# Antibody Fv variants against antibiotic biosynthesis monooxygenase

Target, antibiotic biosynthesis monooxygenase: MFDYLAYNELRGMVVVRIWEGRVPKEKADEYGKFLIERAVPDYKSVPGNLGVYILKREEGNAVKFMIITLWQDIDSIKVFAGEDYEKTKYYPEDEDFLLEFPEKVRHYELLYRE

Starting Fv (heavy chain H:, light chain L:, each numbered sequentially): VH: EVQLQQSGPELVRPGASMKISCKASGYSSTNFFINWVKQSHGKNLEWIGLIFLGDGESSYNQKFKGKATLTVDKSSSTAYMELLSLTSEDSAVYYCARRNLKSDGGMLFAYWGQGTTLTVSS VL: QAVVTQESALTTSPGETVTLTCRSSTGAVTTSNNVNWVQEKPDHLFTGLIGGNNKRNPGVPARFSGSLIGDKAALTITGAQTEDEAIYFCALYYKGLKVFGGGTKLTVL

Folding the sequences together gives this model.
Amino acid sequence: MFDYLAYNELRGMVVVRIWEGRVPKEKADEYGKFLIERAVPDYKSVPGNLGVYILKREEGNAVKFMIITLWQDIDSIKVFAGEDYEKTKYYPEDEDFLLEFPEKVRHYELLYRE
Amino acid sequence: EVQLQQSGPELVRPGASMKISCKASGYSSTNFFINWVKQSHGKNLEWIGLIFLGDGESSYNQKFKGKATLTVDKSSSTAYMELLSLTSEDSAVYYCARRNLKSDGGMLFAYWGQGTTLTVSS
Amino acid sequence: QAVVTQESALTTSPGETVTLTCRSSTGAVTTSNNVNWVQEKPDHLFTGLIGGNNKRNPGVPARFSGSLIGDKAALTITGAQTEDEAIYFCALYYKGLKVFGGGTKLTVL
Repeated sequence: MFDYLAYNELRGMVVVRIWEGRVPKEKADEYGKFLIERAVPDYKSVPGNLGVYILKREEGNAVKFMIITLWQDIDSIKVFAGEDYEKTKYYPEDEDFLLEFPEKVRHYELLYRE
Repeated sequence: EVQLQQSGPELVRPGASMKISCKASGYSSTNFFINWVKQSHGKNLEWIGLIFLGDGESSYNQKFKGKATLTVDKSSSTAYMELLSLTSEDSAVYYCARRNLKSDGGMLFAYWGQGTTLTVSS
Repeated sequence: QAVVTQESALTTSPGETVTLTCRSSTGAVTTSNNVNWVQEKPDHLFTGLIGGNNKRNPGVPARFSGSLIGDKAALTITGAQTEDEAIYFCALYYKGLKVFGGGTKLTVL
């Protein structure tokens, strides 16, 4: 049996933060570029950010983006997102791209990575 | 039903500053942007900037940098615009506006506050 | 800075179809300009009609439609009504900047 508690106590808890958003299909390429140029540097500038993945898929007349960020701990996330870290952070430019504005960002414990 | 309620009309002297409020009601969320617009001479509209009600992240029309400062109080769902170093050219009606939160993107000026008349007189 | 140009005034009659236009000084209006149309009625009553070039705001009558025609954005009122007498503004997006047109005063006689 995997000793989950001992593993976490020795390494600390890596936290995965996942945001999803949808844009019109015709704006998807522009939005992807915007995320890479504007959002990625902000994530990487925070001590304790361990990685950034930006994913997309077509969903009908929209494209759904997913931003997966890995963090050393919650305190590191708060440097990026503020004390109310479960609330979504949006850029001014998002007003011109996003079809909706999700209120919360989901956070997960990382149990395994290879 | 979401409404934007602005503070009342103001008469101020040149050189003063003043702050206009825009309270969002009918929401349980602060997860949207407030746009600010100036209407001069009852006619011309100029976009001033926008601010995210949830955290105060903002962007300005370059023309209004140094003139306008946008802030928020998310606990009261209120956005503020402060106008500095007022002159007669700042006399106008000022509006807050927001997007439709349930439709496709791009509907940036769906709902408007009632307007705040600012008169700067010597 | 870009200049957005609209007809200053148009006159129509109840039941007629009227089209208002919105032109950009920087070139053809495209879907990237995220065209918005707003209506101003007396005593500073502003209502958003169209956003995202052609998407009608909920509650806006079906007689209002947005489109791109040639190099311009257009607002078409099919079967105008006397209550449609108002000033109509378009707004165009330019990389983080929104620019309003000068407004078209529509008279319905």

All structures here, and all gains, losses and neutral effects, were computed rather than measured.

## H:F33Y

H:Phe33, in CDR-H1, lay against Tyr90, Tyr91, Pro92, Glu95 and Phe101 of the target. The predicted outcome of adding a hydroxyl was a large loss of affinity. No reliable binding pose emerged, so contacts could not explain the loss.

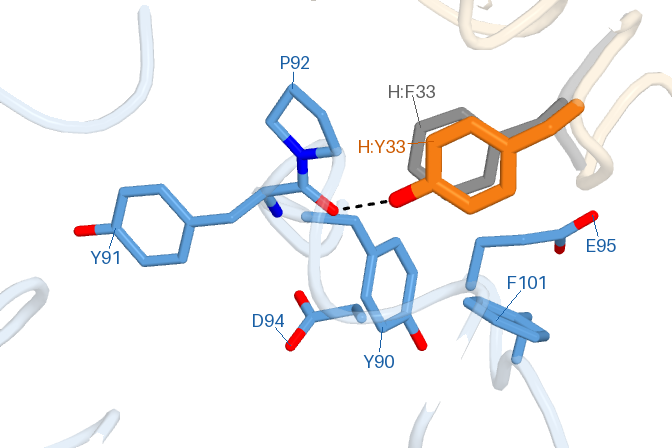
H:F33Y near target Tyr90, Tyr91, Pro92, Glu95 and Phe101, with the old side chain gray, the new one orange and target residues blue. Dashes in these pictures mark polar contacts in a single prediction; the description keeps to bonds found in a majority of the models.

## H:F33M/L:T31R

This variant replaced the same ring with methionine and put arginine at L:Thr31, a CDR-L1 residue that only grazed target Glu26 and Lys27. Predicted binding was greatly diminished. The complex could not be modelled with confidence, and either change may have been responsible.

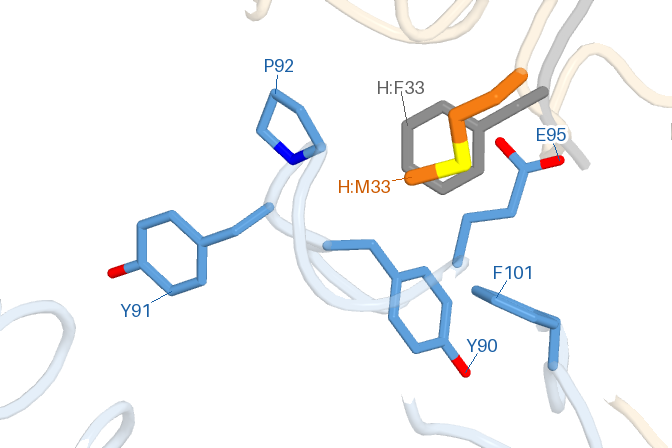
H:F33M beside target Tyr90, Tyr91, Pro92, Glu95 and Phe101.

## H:F33L

Leucine kept position H:33 hydrophobic but removed the ring that faced target Pro92 and its aromatic neighbors. On this prediction, the change made binding much weaker. No dependable pose was found. A smaller, branched side chain probably could not cover the same surface.

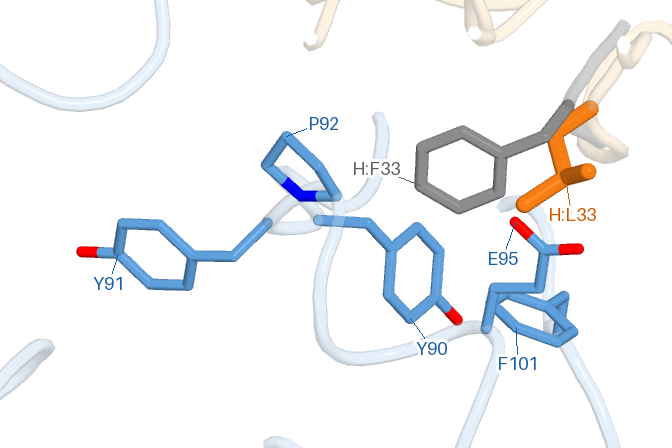
H:F33L with target Tyr90, Tyr91, Pro92, Glu95 and Phe101.

## H:F33N

Asparagine put a short amide where H:Phe33 had met that largely nonpolar patch. Following the change, the target was expected to be bound far worse than by the starting design. The pose was uncertain, but lost ring packing was a plausible cause.

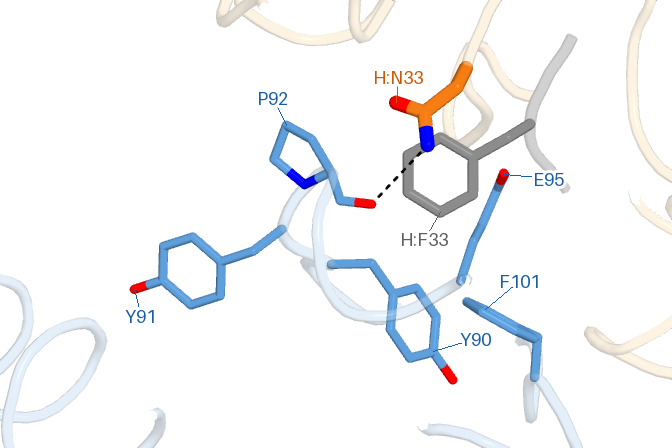
H:F33N among target Tyr90, Tyr91, Pro92, Glu95 and Phe101.

## H:F52N

H:Phe52, in CDR-H2, rested on target Tyr90. The computed effect of asparagine on binding was strongly unfavorable, and the starting design remained the best so far. The model gave no trustworthy placement, though the result suggested that this site needed a nonpolar side chain.

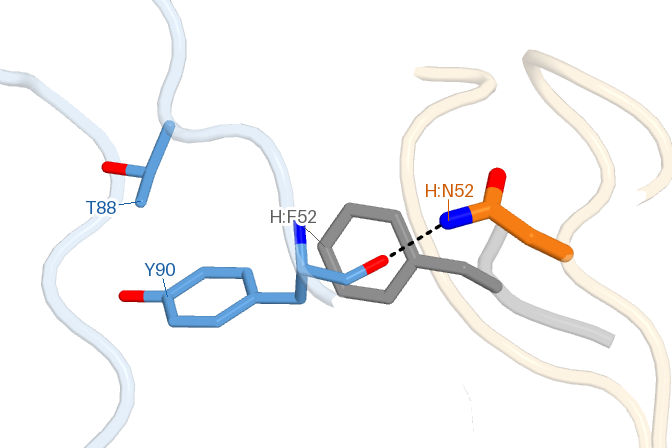
H:F52N near target Thr88 and Tyr90.

## H:F33Y/L:Y93R

Tyrosine again replaced H:Phe33 at the patch around target Pro92, now together with arginine at L:Tyr93, which had leaned on target Asp96 from CDR-L3. The predicted outcome was a gain of affinity, and both changes were carried forward.

L:Arg93 formed salt bridges with target Glu30 and Asp96 and packed against Asp96 and Phe97. H:Tyr33 hydrogen-bonded to the backbone of target Tyr91 and still touched Pro92, Glu95 and Phe101. Nearby, L:Thr31 settled against target Glu26 and L:Asn34 hydrogen-bonded to target Lys27, while H:Arg99 lost a hydrogen bond to the target's Leu99 backbone.

Because H:F33Y alone had fared badly, the arginine made the difference, probably by pairing its charge with two acidic residues. Whether the tyrosine helped in its presence remained unknown.

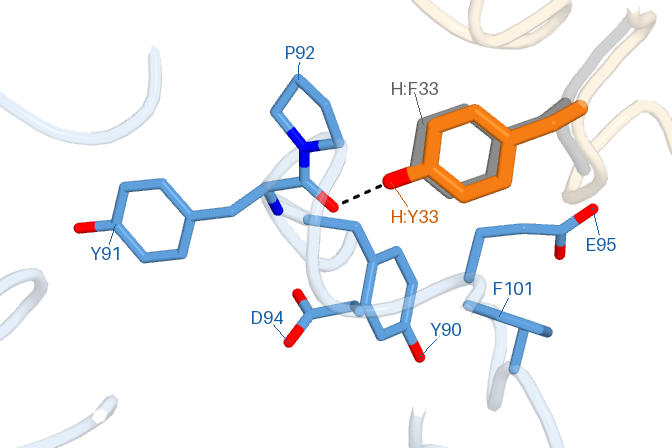
H:F33Y with target Tyr90, Tyr91, Pro92, Asp94, Glu95 and Phe101.

## H:F52W/L:N34Y

This variant enlarged both H:Phe52, which touched target Tyr90, and L:Asn34, the CDR-L1 partner of target Lys27. Modelled binding was sharply reduced relative to the best design so far. There was no credible pose to inspect. Either larger ring might have crowded the interface, and the two effects could not be separated.

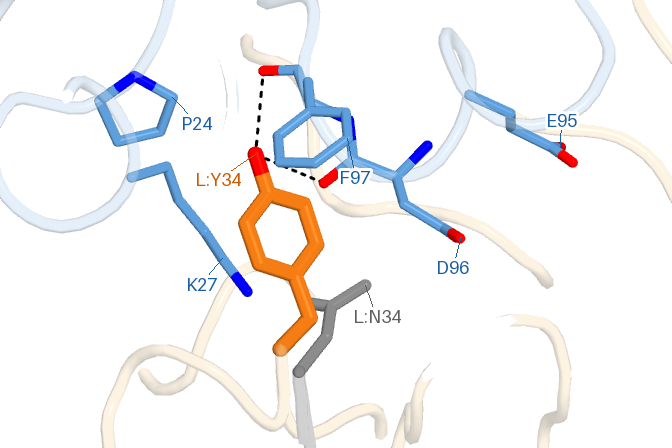
L:N34Y near target Pro24, Lys27, Glu95, Asp96 and Phe97.

## H:S28A/L:R93Y

H:Ser28, in CDR-H1, had no lasting contact with the target and became alanine. L:Arg93, which bridged target Glu30 and Asp96, went back to tyrosine. On this prediction, the pair made binding much weaker, with no well-defined pose. Losing the salt bridges was the likelier cause, since H:Tyr33 had already done poorly without the arginine, although the alanine was never tested alone.

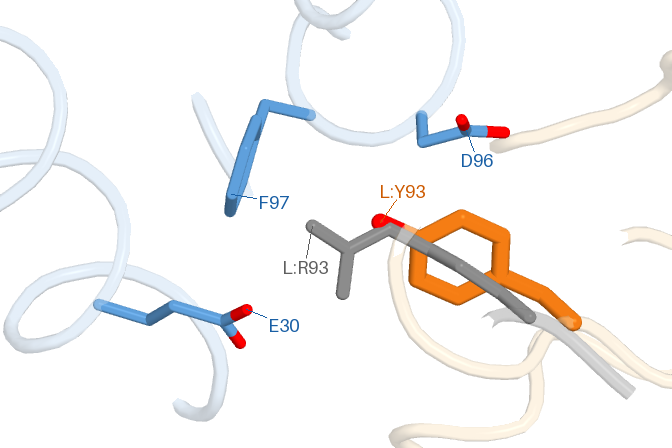
L:R93Y beside target Glu30, Asp96 and Phe97.

## H:R99N

H:Arg99, in CDR-H3, made a salt bridge with target Glu95, hydrogen-bonded to the Leu98 backbone and packed against Glu95 and Phe101. With asparagine there, the target was expected to be bound worse than by the best design so far.

H:Asn99 kept only the packing on Glu95. H:Leu50 lost contact with that residue, and the salt bridge between L:Lys55 and target Glu26 disappeared. New links from H:Asn31, H:Glu57 and H:Gly106 to target Lys87, Lys89 and Glu95, respectively, did not compensate. The short, neutral amide apparently lacked the reach and charge that suited this site.

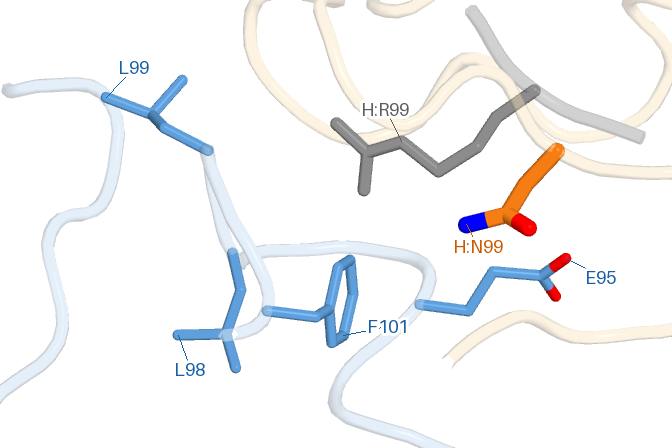
H:R99N with target Glu95, Leu98, Leu99 and Phe101.

## L:G96I

L:Gly96, in CDR-L3, made no consistent contact with the target. The computed effect of isoleucine on binding was favorable, and the change joined the best design so far.

L:Ile96 packed against target Pro92 and Glu93, while L:Thr31 lost its contact with target Glu26. The new side chain probably filled unused space, burying more of the proline that the heavy chain already touched.

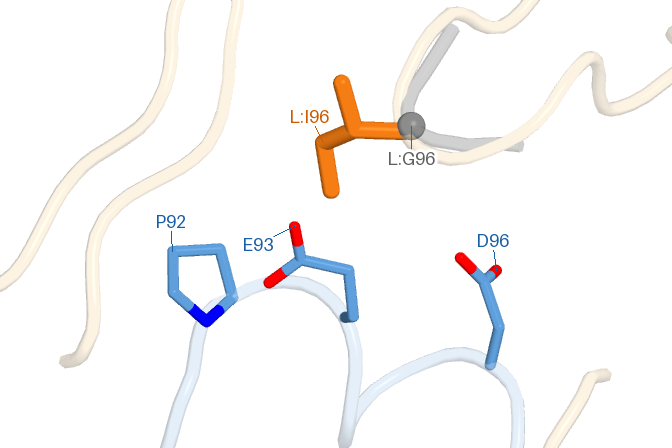
L:G96I near target Pro92, Glu93 and Asp96.

## H:S59I/H:R99I

Isoleucine replaced both H:Ser59, which touched target Pro92 from CDR-H2, and H:Arg99, which engaged target Glu95, Leu98 and Phe101. The predicted outcome was a large loss of affinity. No convincing pose was obtained. Removing the arginine had already been costly with asparagine, but the change at H:59 may also have contributed.

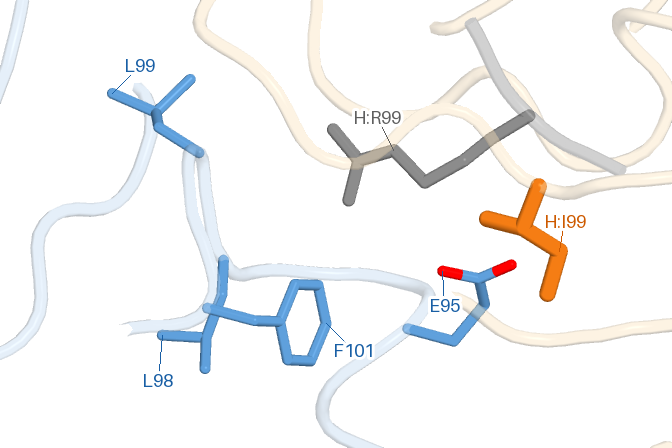
H:R99I laid onto the earlier design's pose, with target Glu95, Leu98, Leu99 and Phe101.

## H:F52I

Here a branched aliphatic side chain replaced the H:Phe52 ring that rested on target Tyr90. Predicted binding was enhanced, and the change was kept.

H:Ile52 packed against target Tyr91 and Pro92, and H:Asn31 took up contact with Tyr90. H:Glu57 gained salt bridges with target Arg38 and Lys89. In exchange, H:Asn31 lost its hydrogen bond to the target's Pro102 backbone and its packing on Glu103, and H:Arg99 lost its salt bridge with target Glu95.

A compact hydrophobic residue may have let CDR-H2 sit closer. That would fit the poor results with polar asparagine and bulky tryptophan, although both were tried in earlier designs and tryptophan came with a second change.

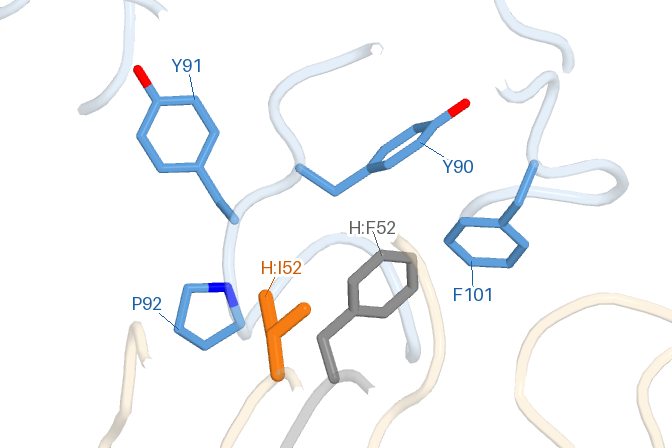
H:F52I among target Tyr90, Tyr91, Pro92 and Phe101.

## H:L50F

H:Leu50, in CDR-H2, was one of several side chains against target Pro92. On this prediction, phenylalanine made binding much weaker than in the best design so far. The pose could not be established, but the space around the proline may have been too tight for another ring.

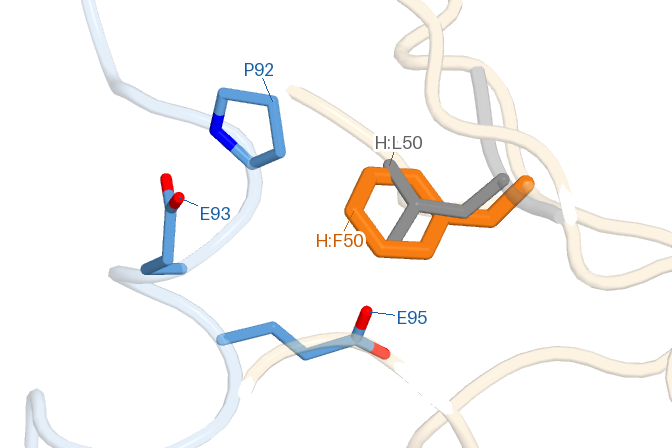
H:L50F near target Pro92, Glu93 and Glu95.

## H:T30E

H:Thr30, in CDR-H1, lay against target Lys87. Following the change to glutamate, the target was expected to be bound about as well as by the best design so far, and the change was not kept.

H:Glu30 retained the packing and added a salt bridge with Lys87. A charge pair exposed to water often barely repays the cost of desolvation, which may have been the case here.

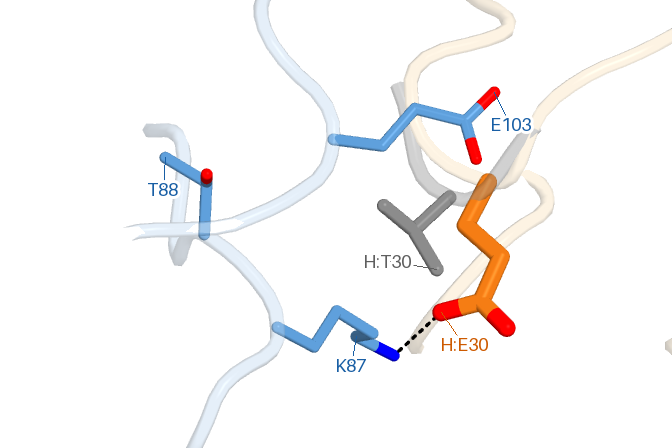
H:T30E beside target Lys87, Thr88 and Glu103.

## Final design

The best design overall carried H:F33Y/H:F52I/L:Y93R/L:G96I. It was predicted to bind far better than the starting design, with moderate confidence in the modelled interface.

Final sequence: VH: EVQLQQSGPELVRPGASMKISCKASGYSSTNFYINWVKQSHGKNLEWIGLIILGDGESSYNQKFKGKATLTVDKSSSTAYMELLSLTSEDSAVYYCARRNLKSDGGMLFAYWGQGTTLTVSS VL: QAVVTQESALTTSPGETVTLTCRSSTGAVTTSNNVNWVQEKPDHLFTGLIGGNNKRNPGVPARFSGSLIGDKAALTITGAQTEDEAIYFCALRYKILKVFGGGTKLTVL

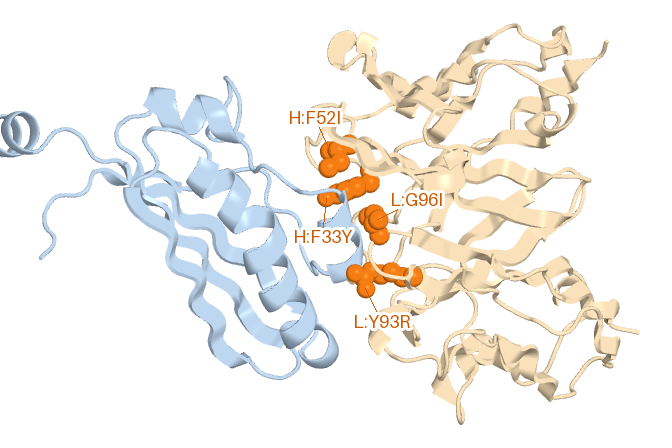
The whole final complex, with the target pale blue, the binder pale orange and side chains that differ from the start as orange spheres.

## What the target wants from a binder

The predictions favored close, mostly nonpolar packing around target Pro92. This came from a ring at H:33, leucine at H:50, isoleucine at H:52 and L:96, and the small H:Ser59. Tyrosine at H:33 worked only alongside L:Arg93.

They also favored positive charge facing the target's acidic helices, with L:Arg93 bridging Glu30 and Asp96 and L:Lys98 pairing with Asp96. Arginine was preferred at H:99, perhaps partly for its length, since it ended up packing on target Glu95 and Phe101 without a salt bridge. H:Glu57 complemented target Arg38 and Lys89, whereas an extra salt bridge to Lys87 brought no predicted gain.

The models argued against non-aromatic residues at H:33, asparagine at H:52, phenylalanine at H:50, the combined enlargement of H:52 and L:34, and removal of the arginine at H:99 or L:93.